# Fitting an antibody Fv to a Chloroflexota cupin

How do you cover a greasy patch without stranding the polar groups around it? That is the problem on this cupin type-2 domain-containing protein from Chloroflexota, where largely hydrophobic strand residues lie beside loops bearing charges, serines and a tryptophan. Every structure and binding effect here is computed rather than measured.

Target: MKVFHLPESVKFDQHRPHAEPLHVDKMGRVLLFGLRPGQTVAEHSAPSSPVYIVVLSGKGIFTGGDGIEHVLGPGAMLVINPDESHAIRALEDALTFVAILHGSPWS

Starting Fv: VH: EVQLVESGAEVKKPGASVKVSCKASGYTFTSHGITWVRQAPGQGLEWMGWITAQYSITNYAQRLQGRVTMTTDTSTSTAYMELRSLRSDDTAVYYCARIVPDPRDPSNSWFDPWGQGTLVTVSS VL: DIQMTQSPSSLSASVGDRVTITCRASQSISNYLNWYQQKPGKAPKLLISAASRLQSGVPSRFSGSGSGTDFTLTISSLQPDDFATYYCQQNATIRFTFGQGTKLEIK

Backbone model:
């Protein structure tokens, strides 16, 4: 059993979003994202897995496959479908969220 | 055609660092992981670690934990491996390879293609 | 981490011989085993994945078998091009390991 006390585990990079791997194996990935204000996770998809996201702090713009922008803050949860294109941008404050995916890191 | 082309041979002194590059072409760089494998002269293959190109998630061999850093630059489709505090027993050919998930069983994987290898010689 | 032990470490054989190389895992790895061939001065080349699946372009004289902890690579009729070093590699975990290698030399 692994226990994490969020947000104490969150890390940031000066130039790009930081994805901290809290847990990684062949069955799944639990990633803790830290974005400085204005940083973006560019549009991409996870072809073999849904992405479960829980927002922990700050506000960000989350955009799914329909192109509709959602401004989300702490306590928001979203599910991104397998192969659904999505993008994320931090607003005025640092944005932190947990992302959970199924399968191997290269799947 | 999928290719991985590594940087040229290096000669280093003990205590220095080396950074080997691996430029990928012929596929979508962010769709696969890159692994690094080294081979000392006359010895077998030793897995060093891997990095995912999309989020730069890493996993390192226990013997190298603390001395190795793997990074990617998606704008140039290039993976990097940096080994610090070099010792003479770090003399080896350093290979990068693409991690390929099996389309029939995504839990399965292999390394294909491999880079041509980069000789790093550590001598005083 | 999972240890992979190959046997023998080296062997000498003649063209036309049947050659068998074994690989033992320290714990069950199901069929998550690959075989690579390496010639001097060259990068390794994938021969067999999933214990028994021949890769495209690999001659049919190569075969692999096994599941769990014990695996074999067989060359039914050795050719001059087959003199090389052979490695097994487990991918049952995301922390990959290789066997120590088996050098196959001309007698």
């Amino acid at each position: 059993m692994k226990v994490f006390h969020l947000p104490e585990s969150v890390k940031f990079d000066q130039h790009r979003p930081h994805a901290e791997p809290l847990h990684v194996d062949k069955m799944g990935r639990v990633l803790l994202f830290g974005l400085r204000p204005g940083q973006t996770v560019a549009e991409h998809s996870a072809p073999s897995s849904p992405v479960y996201i829980v927002v922990l702090s700050g506000k960000g713009i989350f955009t799914g496959g329909d192109g509709i922008e959602h401004v989300l803050g702490p306590g928001a949860m979203l599910v991104i479908n397998p192969d659904e294109s999505h993008a994320i941008r931090a607003l005025e404050d640092a944005l932190t969220f947990v992302a959970i995916l199924h399968g191997s890191p290269w799947s | 055609e999928v290719q991985l082309v590594e940087s040229g041979a290096e000669v280093k002194k003990p205590g220095a660092s080396v950074k080997v590059s691996c430029k990928a072409s012929g596929y979508t760089f962010t769709s696969h992981g890159i692994t690094w494998v080294r081979q000392a002269p006359g010895q077998g293959l030793e897995w060093m670690g891997w990095i995912t190109a999309q989020y730069s998630i890493t996993n390192y061999a226990q013997r190298l934990q603390g001395r190795v850093t793997m990074t990617t630059d998606t704008s140039t489709s290039t993976a990097y491996m940096e080994l610090r505090s070099l010792r003479s027993d770090d003399t080896a050919v350093y290979y990068c390879a693409r991690i390929v998930p099996d389309p029939r069983d995504p839990s399965n994987s292999w390394f294909d293609p491999w880079g041509q290898g980069t000789l790093v010689t550590v001598s005083s | 981490d999972i240890q992979m032990t190959q046997s023998p470490s080296s062997l000498s054989a003649s063209v036309g011989d049947r050659v068998t190389i074994t690989c033992r895992a320290s714990q069950s790895i199901s069929n998550y085993l690959n075989w690579y061939q390496q010639k001097p001065g060259k990068a390794p080349k994938l021969l067999i994945s999933a214990a028994s699946r021949l890769q495209s372009g690999v001659p049919s004289r190569f075969s692999g078998s096994g599941s769990g902890t014990d695996f074999t690579l067989t060359i039914s009729s050795l050719q001059p091009d087959d003199f090389a070093t052979y490695y097994c590699q487990q991918n049952a975990t995301i922390r990959f390991t290789f066997g120590q290698g088996t050098k196959l030399e001309i007698k």

HC and LC mark the antibody's heavy and light chains, each numbered sequentially rather than by an antibody scheme. Each candidate is built on the best design so far, the parent, and its mutations carry forward only if it improves on that parent.

## 1. HC I99→V / LC F96→L

HC I99 in CDR-H3 and LC F96 in CDR-L3 both rest against target W106. Shrinking them together is predicted to make binding much weaker.

The model finds no reliable pose. Both replacements are still hydrophobic, so the likely trouble is lost volume around the indole, though their shares cannot be separated.

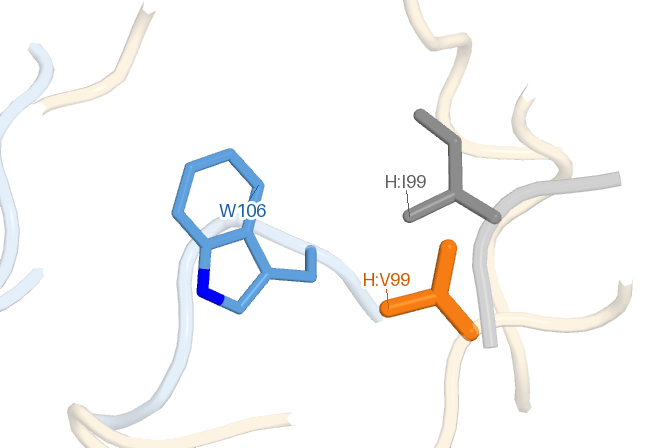
HC I99→V beside target W106, with the old side chain gray, the new one orange and the target blue. The close-ups each come from a single predicted structure, whose polar contacts are dashed; only those that persist from model to model count as bonds in the text.

## 2. HC Y55→R / HC S107→T / HC N108→Y

HC Y55 in CDR-H2 lies against target L31, F33 and H44, and hydrogen-bonds to that histidine. In CDR-H3, HC S107 makes a backbone hydrogen bond with target K26, while HC N108 has no consistent contact. This variant is expected to lose much of its affinity.

Its placement becomes uncertain. Putting a charge against leucine and phenylalanine is a plausible cost, but the CDR-H3 mutations may also matter.

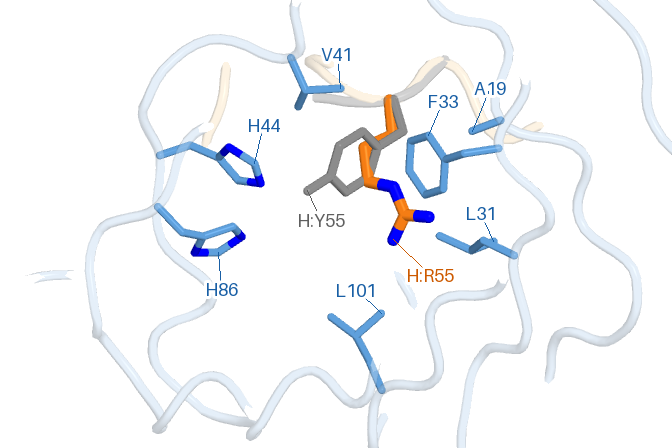
HC Y55→R overlaid on the parent's pose, near target L31, F33 and H44.

## 3. HC Y55→F

This mutation removes only the hydroxyl from the ring that meets target L31, F33 and H44. The variant's predicted binding outperforms the parent's, so it becomes the new parent.

HC F55 gives up the hydrogen bond and settles against target A19, F33 and V41. Presumably the ring fits this nonpolar strand surface better without a hydroxyl to satisfy. A hydrogen bond is not automatically worth keeping.

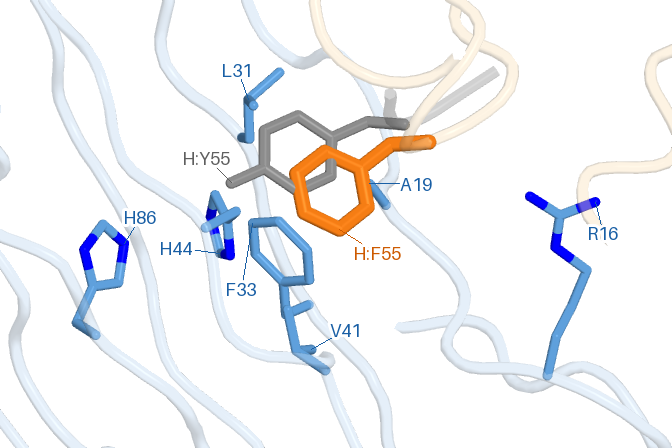
HC Y55→F among target A19, L31, F33, V41 and H44.

## 4. HC S56→F / LC F96→I

HC S56 in CDR-H2 makes no lasting contact, whereas LC F96 leans on target W106. As a result of these mutations, a great deal of modelled affinity is lost.

No dependable pose emerges. Branched isoleucine may be a poor substitute for a flat ring beside tryptophan, or the added bulk at HC 56 may disturb its loop.

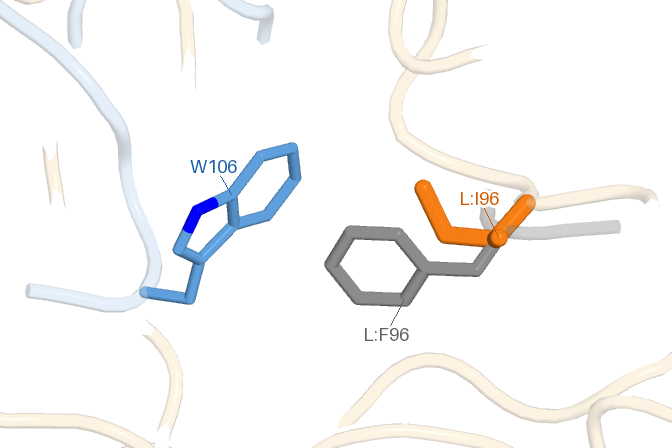
LC F96→I next to target W106.

## 5. LC R95→K

LC R95 sits in CDR-L3 between two contact residues, with no stable target contact of its own. Swapping it for lysine makes predicted binding weaker.

The lysine keeps the charge and makes no stable contact either, so the contacts do not explain this loss.

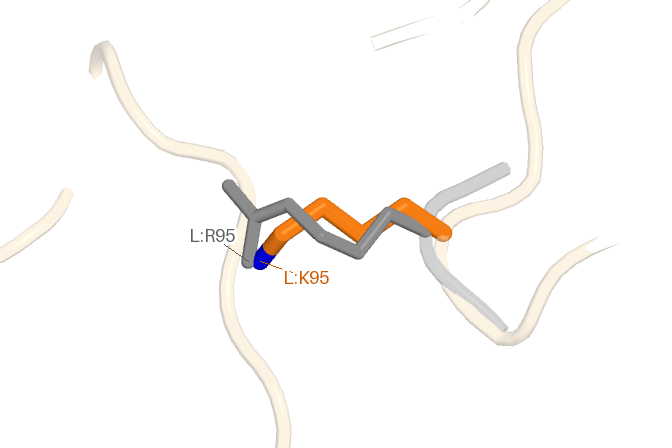
LC R95→K, with no target residue near enough to draw.

## 6. HC G33→N / HC S56→K / HC P106→L

HC G33 in CDR-H1 grazes target W106, HC S56 stays out of steady contact, and HC P106 in CDR-H3 brushes target S104 and S107. The variant is predicted to lose affinity heavily.

The complex cannot be placed with confidence. One possibility is that glycine leaves room for the tryptophan that asparagine takes away, but nothing isolates that mutation.

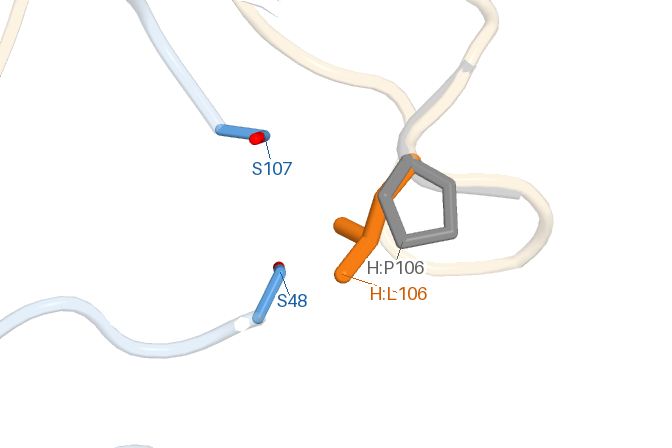
HC P106→L overlaid on the parent's pose, beside target S48 and S107.

## 7. HC Q54→L / HC S56→N / HC P106→R

In the parent, HC Q54 in CDR-H2 only skims target H44, HC S56 has no regular partner, and HC P106 just reaches target S104 and S107. This variant's computed binding beats the parent's, and all three mutations carry forward.

HC L54 now packs against H44, HC N56 lightly touches target R16, and HC R106 lies against target S48 and S107. Leucine offers the histidine ring a nonpolar surface, and arginine has the reach and polarity to suit serines. Either could help, but the gain belongs to the set.

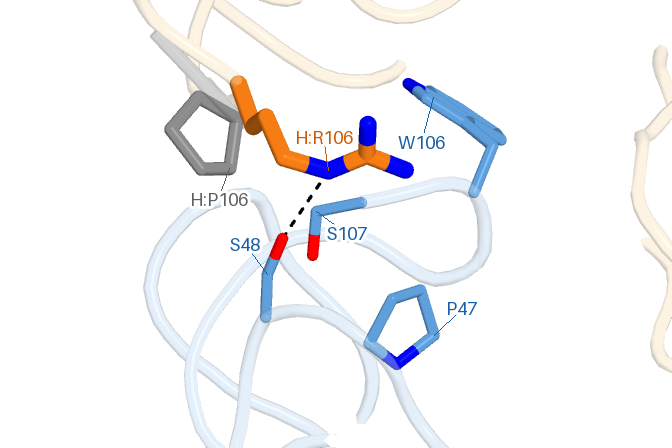
HC P106→R with target P47, S48, W106 and S107.

## 8. HC W50→F / HC I99→S / LC F96→Y

HC W50 in CDR-H2 covers target V24, P105 and W106, while HC I99 and LC F96 also press on W106. With these mutations, predicted affinity falls sharply.

There is no trustworthy pose. A smaller ring and two added hydroxyls probably spoil the nonpolar enclosure around the tryptophan.

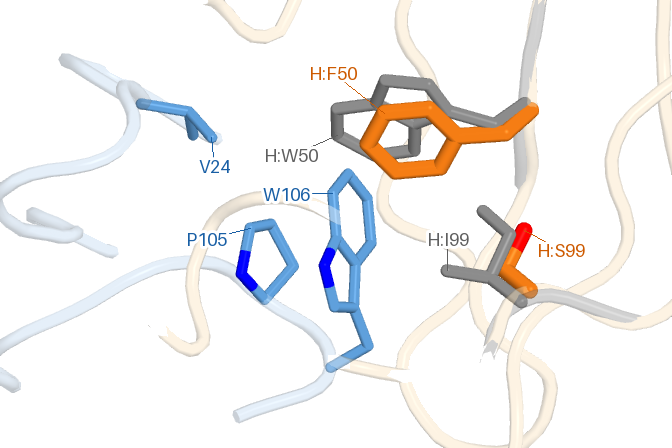
HC W50→F / HC I99→S overlaid on the parent's pose, near target V24, P105 and W106.

## 9. HC G33→R / HC I57→Y / LC I94→F

HC G33 is at the edge of target W106. HC I57 in CDR-H2 contacts target A19, P21 and L31, and LC I94 in CDR-L3 contacts target V24, D25, K26 and W106. Enlarging all three makes modelled binding far weaker.

The model settles on no convincing arrangement. Crowding is a reasonable guess, since each position already lies close to the target.

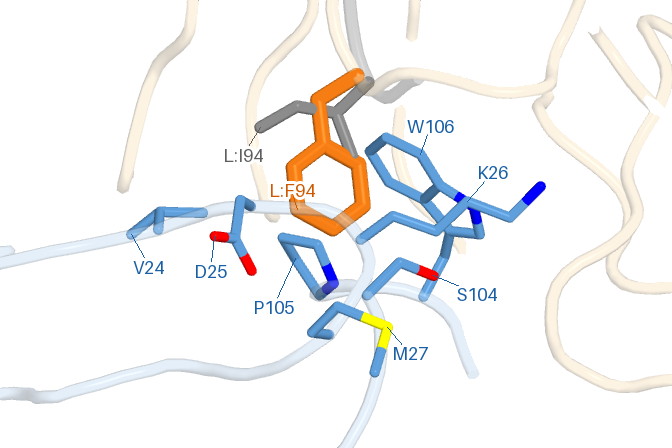
LC I94→F overlaid on the parent's pose, near target V24, D25, K26 and W106.

## 10. HC S107→E

HC S107 meets target K26 through a backbone hydrogen bond. The glutamate variant is expected to keep roughly the parent's affinity, so serine stays.

That bond persists, no salt bridge appears, and a backbone bond between LC A92 and K26 drops out. An acid near a lysine apparently gains little unless the charged groups actually pair.

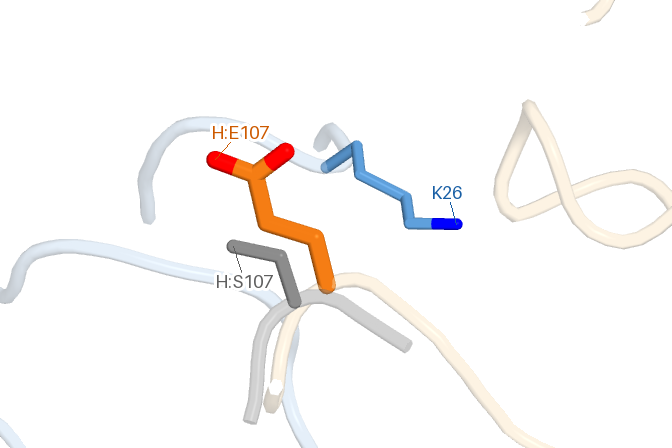
HC S107→E beside target K26.

## 11. HC L54→R

HC L54 rests on target H44. The arginine variant's predicted binding about parallels the parent's, and leucine is retained.

HC R54 packs on the same histidine. Its long side chain can probably supply a similar surface, with no evident benefit from the charge.

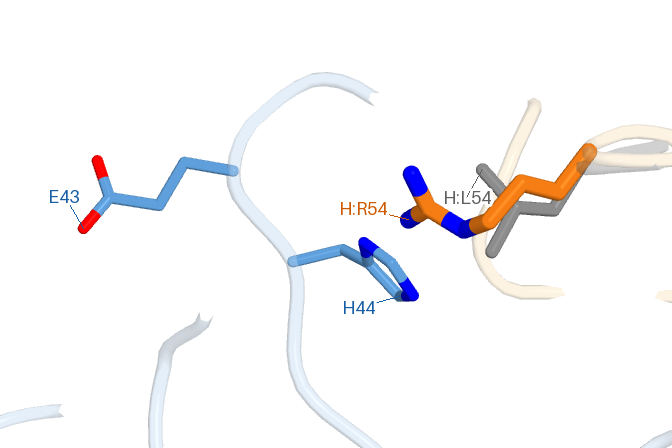
HC L54→R next to target E43 and H44.

## 12. HC L54→W / HC N56→S

HC L54 packs against target H44, and HC N56, here returned to serine, grazes target R16. As a result of the pair, computed affinity drops steeply.

Both new residues keep those contacts, but HC P101 in CDR-H3 loses its packing on target W106. The bulky indole may shift the Fv enough to loosen a distant contact, although the serine's part is unresolved.

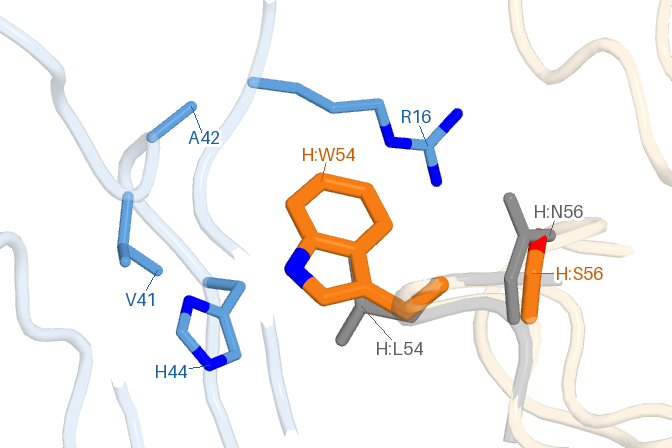
HC L54→W / HC N56→S near target R16, V41, A42 and H44.

## 13. HC S31→R / LC N91→D

HC S31 in CDR-H1 has no persistent contact, and LC N91 in CDR-L3 shares a backbone hydrogen bond with target K26. The two mutations make predicted binding stronger, and both join the parent.

HC R31 hydrogen-bonds to target S45 and forms a salt bridge with target D83. LC D91 keeps the backbone bond and adds a salt bridge to K26, while the LC A92 bond to K26 disappears. Unlike the glutamate in candidate 10, both charges find an opposite partner. That likely explains the gain, though neither is tested alone.

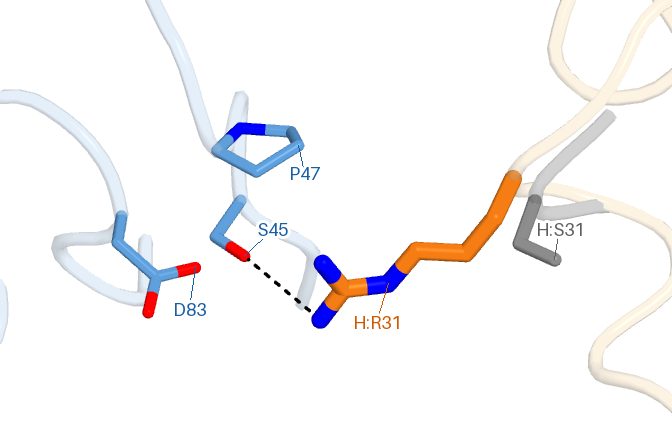
HC S31→R with target S45, P47 and D83.

## 14. HC G33→Q / HC F55→Y / HC I99→W

HC G33 borders target W106 and HC I99 packs against it. HC F55 now contacts target A19, F33, V41 and H44. This variant is expected to lose a large amount of affinity.

No credible pose remains. Two larger side chains may crowd W106, and the restored hydroxyl undoes the change favored in candidate 3.

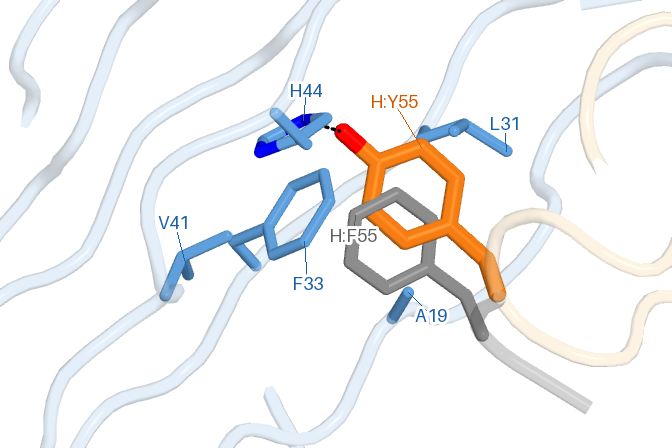
HC F55→Y among target A19, L31, F33, V41 and H44.

## 15. HC L54→Q / HC F55→Y / HC P101→V

HC L54 and HC F55 both touch target H44, with F55 also covering target A19, F33 and V41. HC P101 sits against target W106. The variant's modelled binding underperforms the parent's.

HC Q54 scarcely reaches H44, and HC Y55 regains its hydrogen bond to H44 but loses V41. HC V101 packs on target W106 and S107, and HC R106 gains packing on target S48. Poorer CDR-H2 packing would fit candidates 3 and 7, but replacing the proline could also carry a cost.

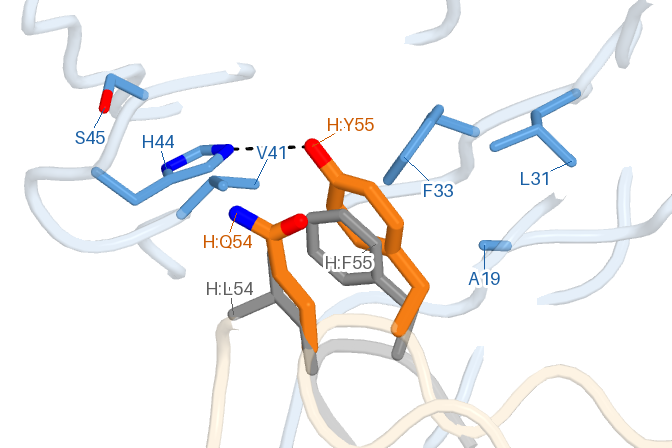
HC F55→Y / HC L54→Q near target A19, F33, V41 and H44.

## 16. LC F96→S

LC F96 lays its ring against target W106. With serine there, predicted affinity is lost.

LC S96 makes no sustained contact. HC S109 picks up packing on W106, but HC P101 loses it, HC R106 loses a hydrogen bond to target S48, and LC Y32 comes away from target K26. The ring seems to support the wider interface. Since this loss is milder than in candidates 1, 4 and 8, the accompanying mutations may have contributed there.

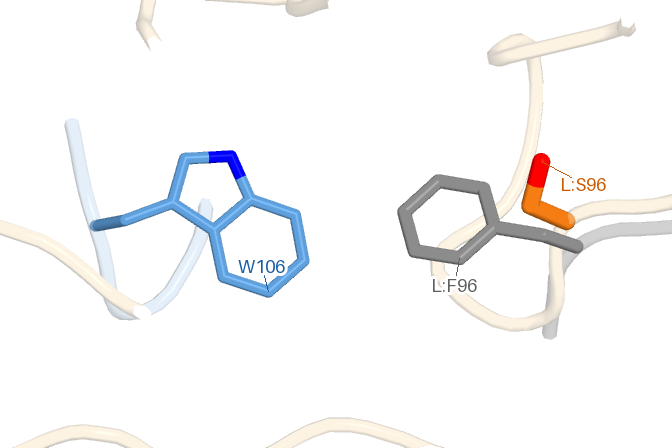
LC F96→S beside target W106.

## 17. LC I94→E

LC I94 spans target V24, D25 and W106. Glutamate here is predicted to make binding weaker.

LC E94 keeps only the D25 contact. Giving up hydrophobic packing and setting one carboxylate beside another probably both hurt.

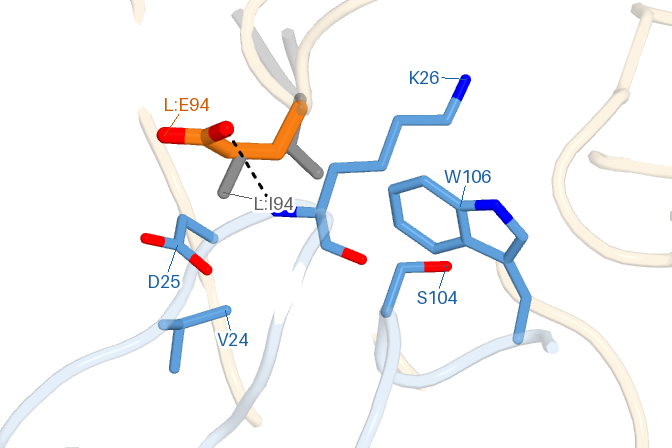
LC I94→E near target V24, D25, K26 and W106.

## The resulting design

Candidate 13 is the best overall, with a confidently modelled interface and far better predicted binding than the start. It carries HC S31→R / HC Q54→L / HC Y55→F / HC S56→N / HC P106→R / LC N91→D.

Final Fv: VH: EVQLVESGAEVKKPGASVKVSCKASGYTFTRHGITWVRQAPGQGLEWMGWITALFNITNYAQRLQGRVTMTTDTSTSTAYMELRSLRSDDTAVYYCARIVPDPRDRSNSWFDPWGQGTLVTVSS VL: DIQMTQSPSSLSASVGDRVTITCRASQSISNYLNWYQQKPGKAPKLLISAASRLQSGVPSRFSGSGSGTDFTLTISSLQPDDFATYYCQQDATIRFTFGQGTKLEIK

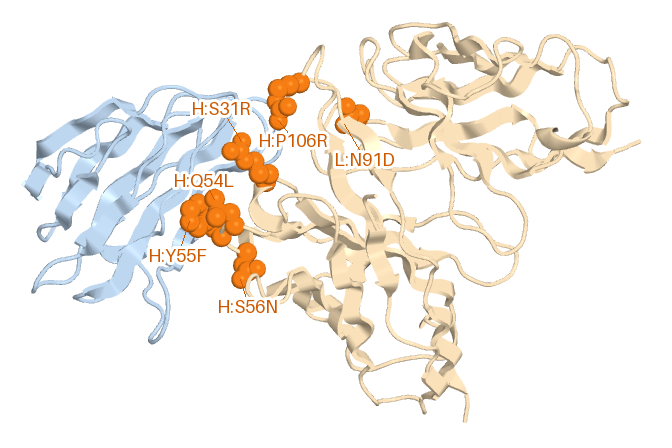
The whole final complex, with the target pale blue, the binder pale orange and side chains that differ from the start as orange spheres.

## What this target wants

The predictions favor a snug, largely nonpolar enclosure for target W106, built from HC W50, I99 and P101 and LC I94 and F96. Only the two LC positions are tested singly, and both lose out with a polar replacement. Every candidate that enlarges neighboring HC G33 fares badly, though always alongside other mutations.

On the strands, they favor phenylalanine over tyrosine at HC 55, against target A19, F33 and V41, with HC I57 covering target P21 and L31. Leucine or arginine at HC 54 serves about equally well against target H44.

Around the rim, the favored design has charges with specific partners: HC R31 for target D83 and S45, LC D91 for target K26, and HC R106 for target S48 and S107.

The predictions argue against resizing the residues around W106, putting tryptophan at HC 54 (tested only with HC N56→S), or placing an acid at LC 94 beside target D25. They also favor leaving LC R95 alone, even though it makes no steady contact.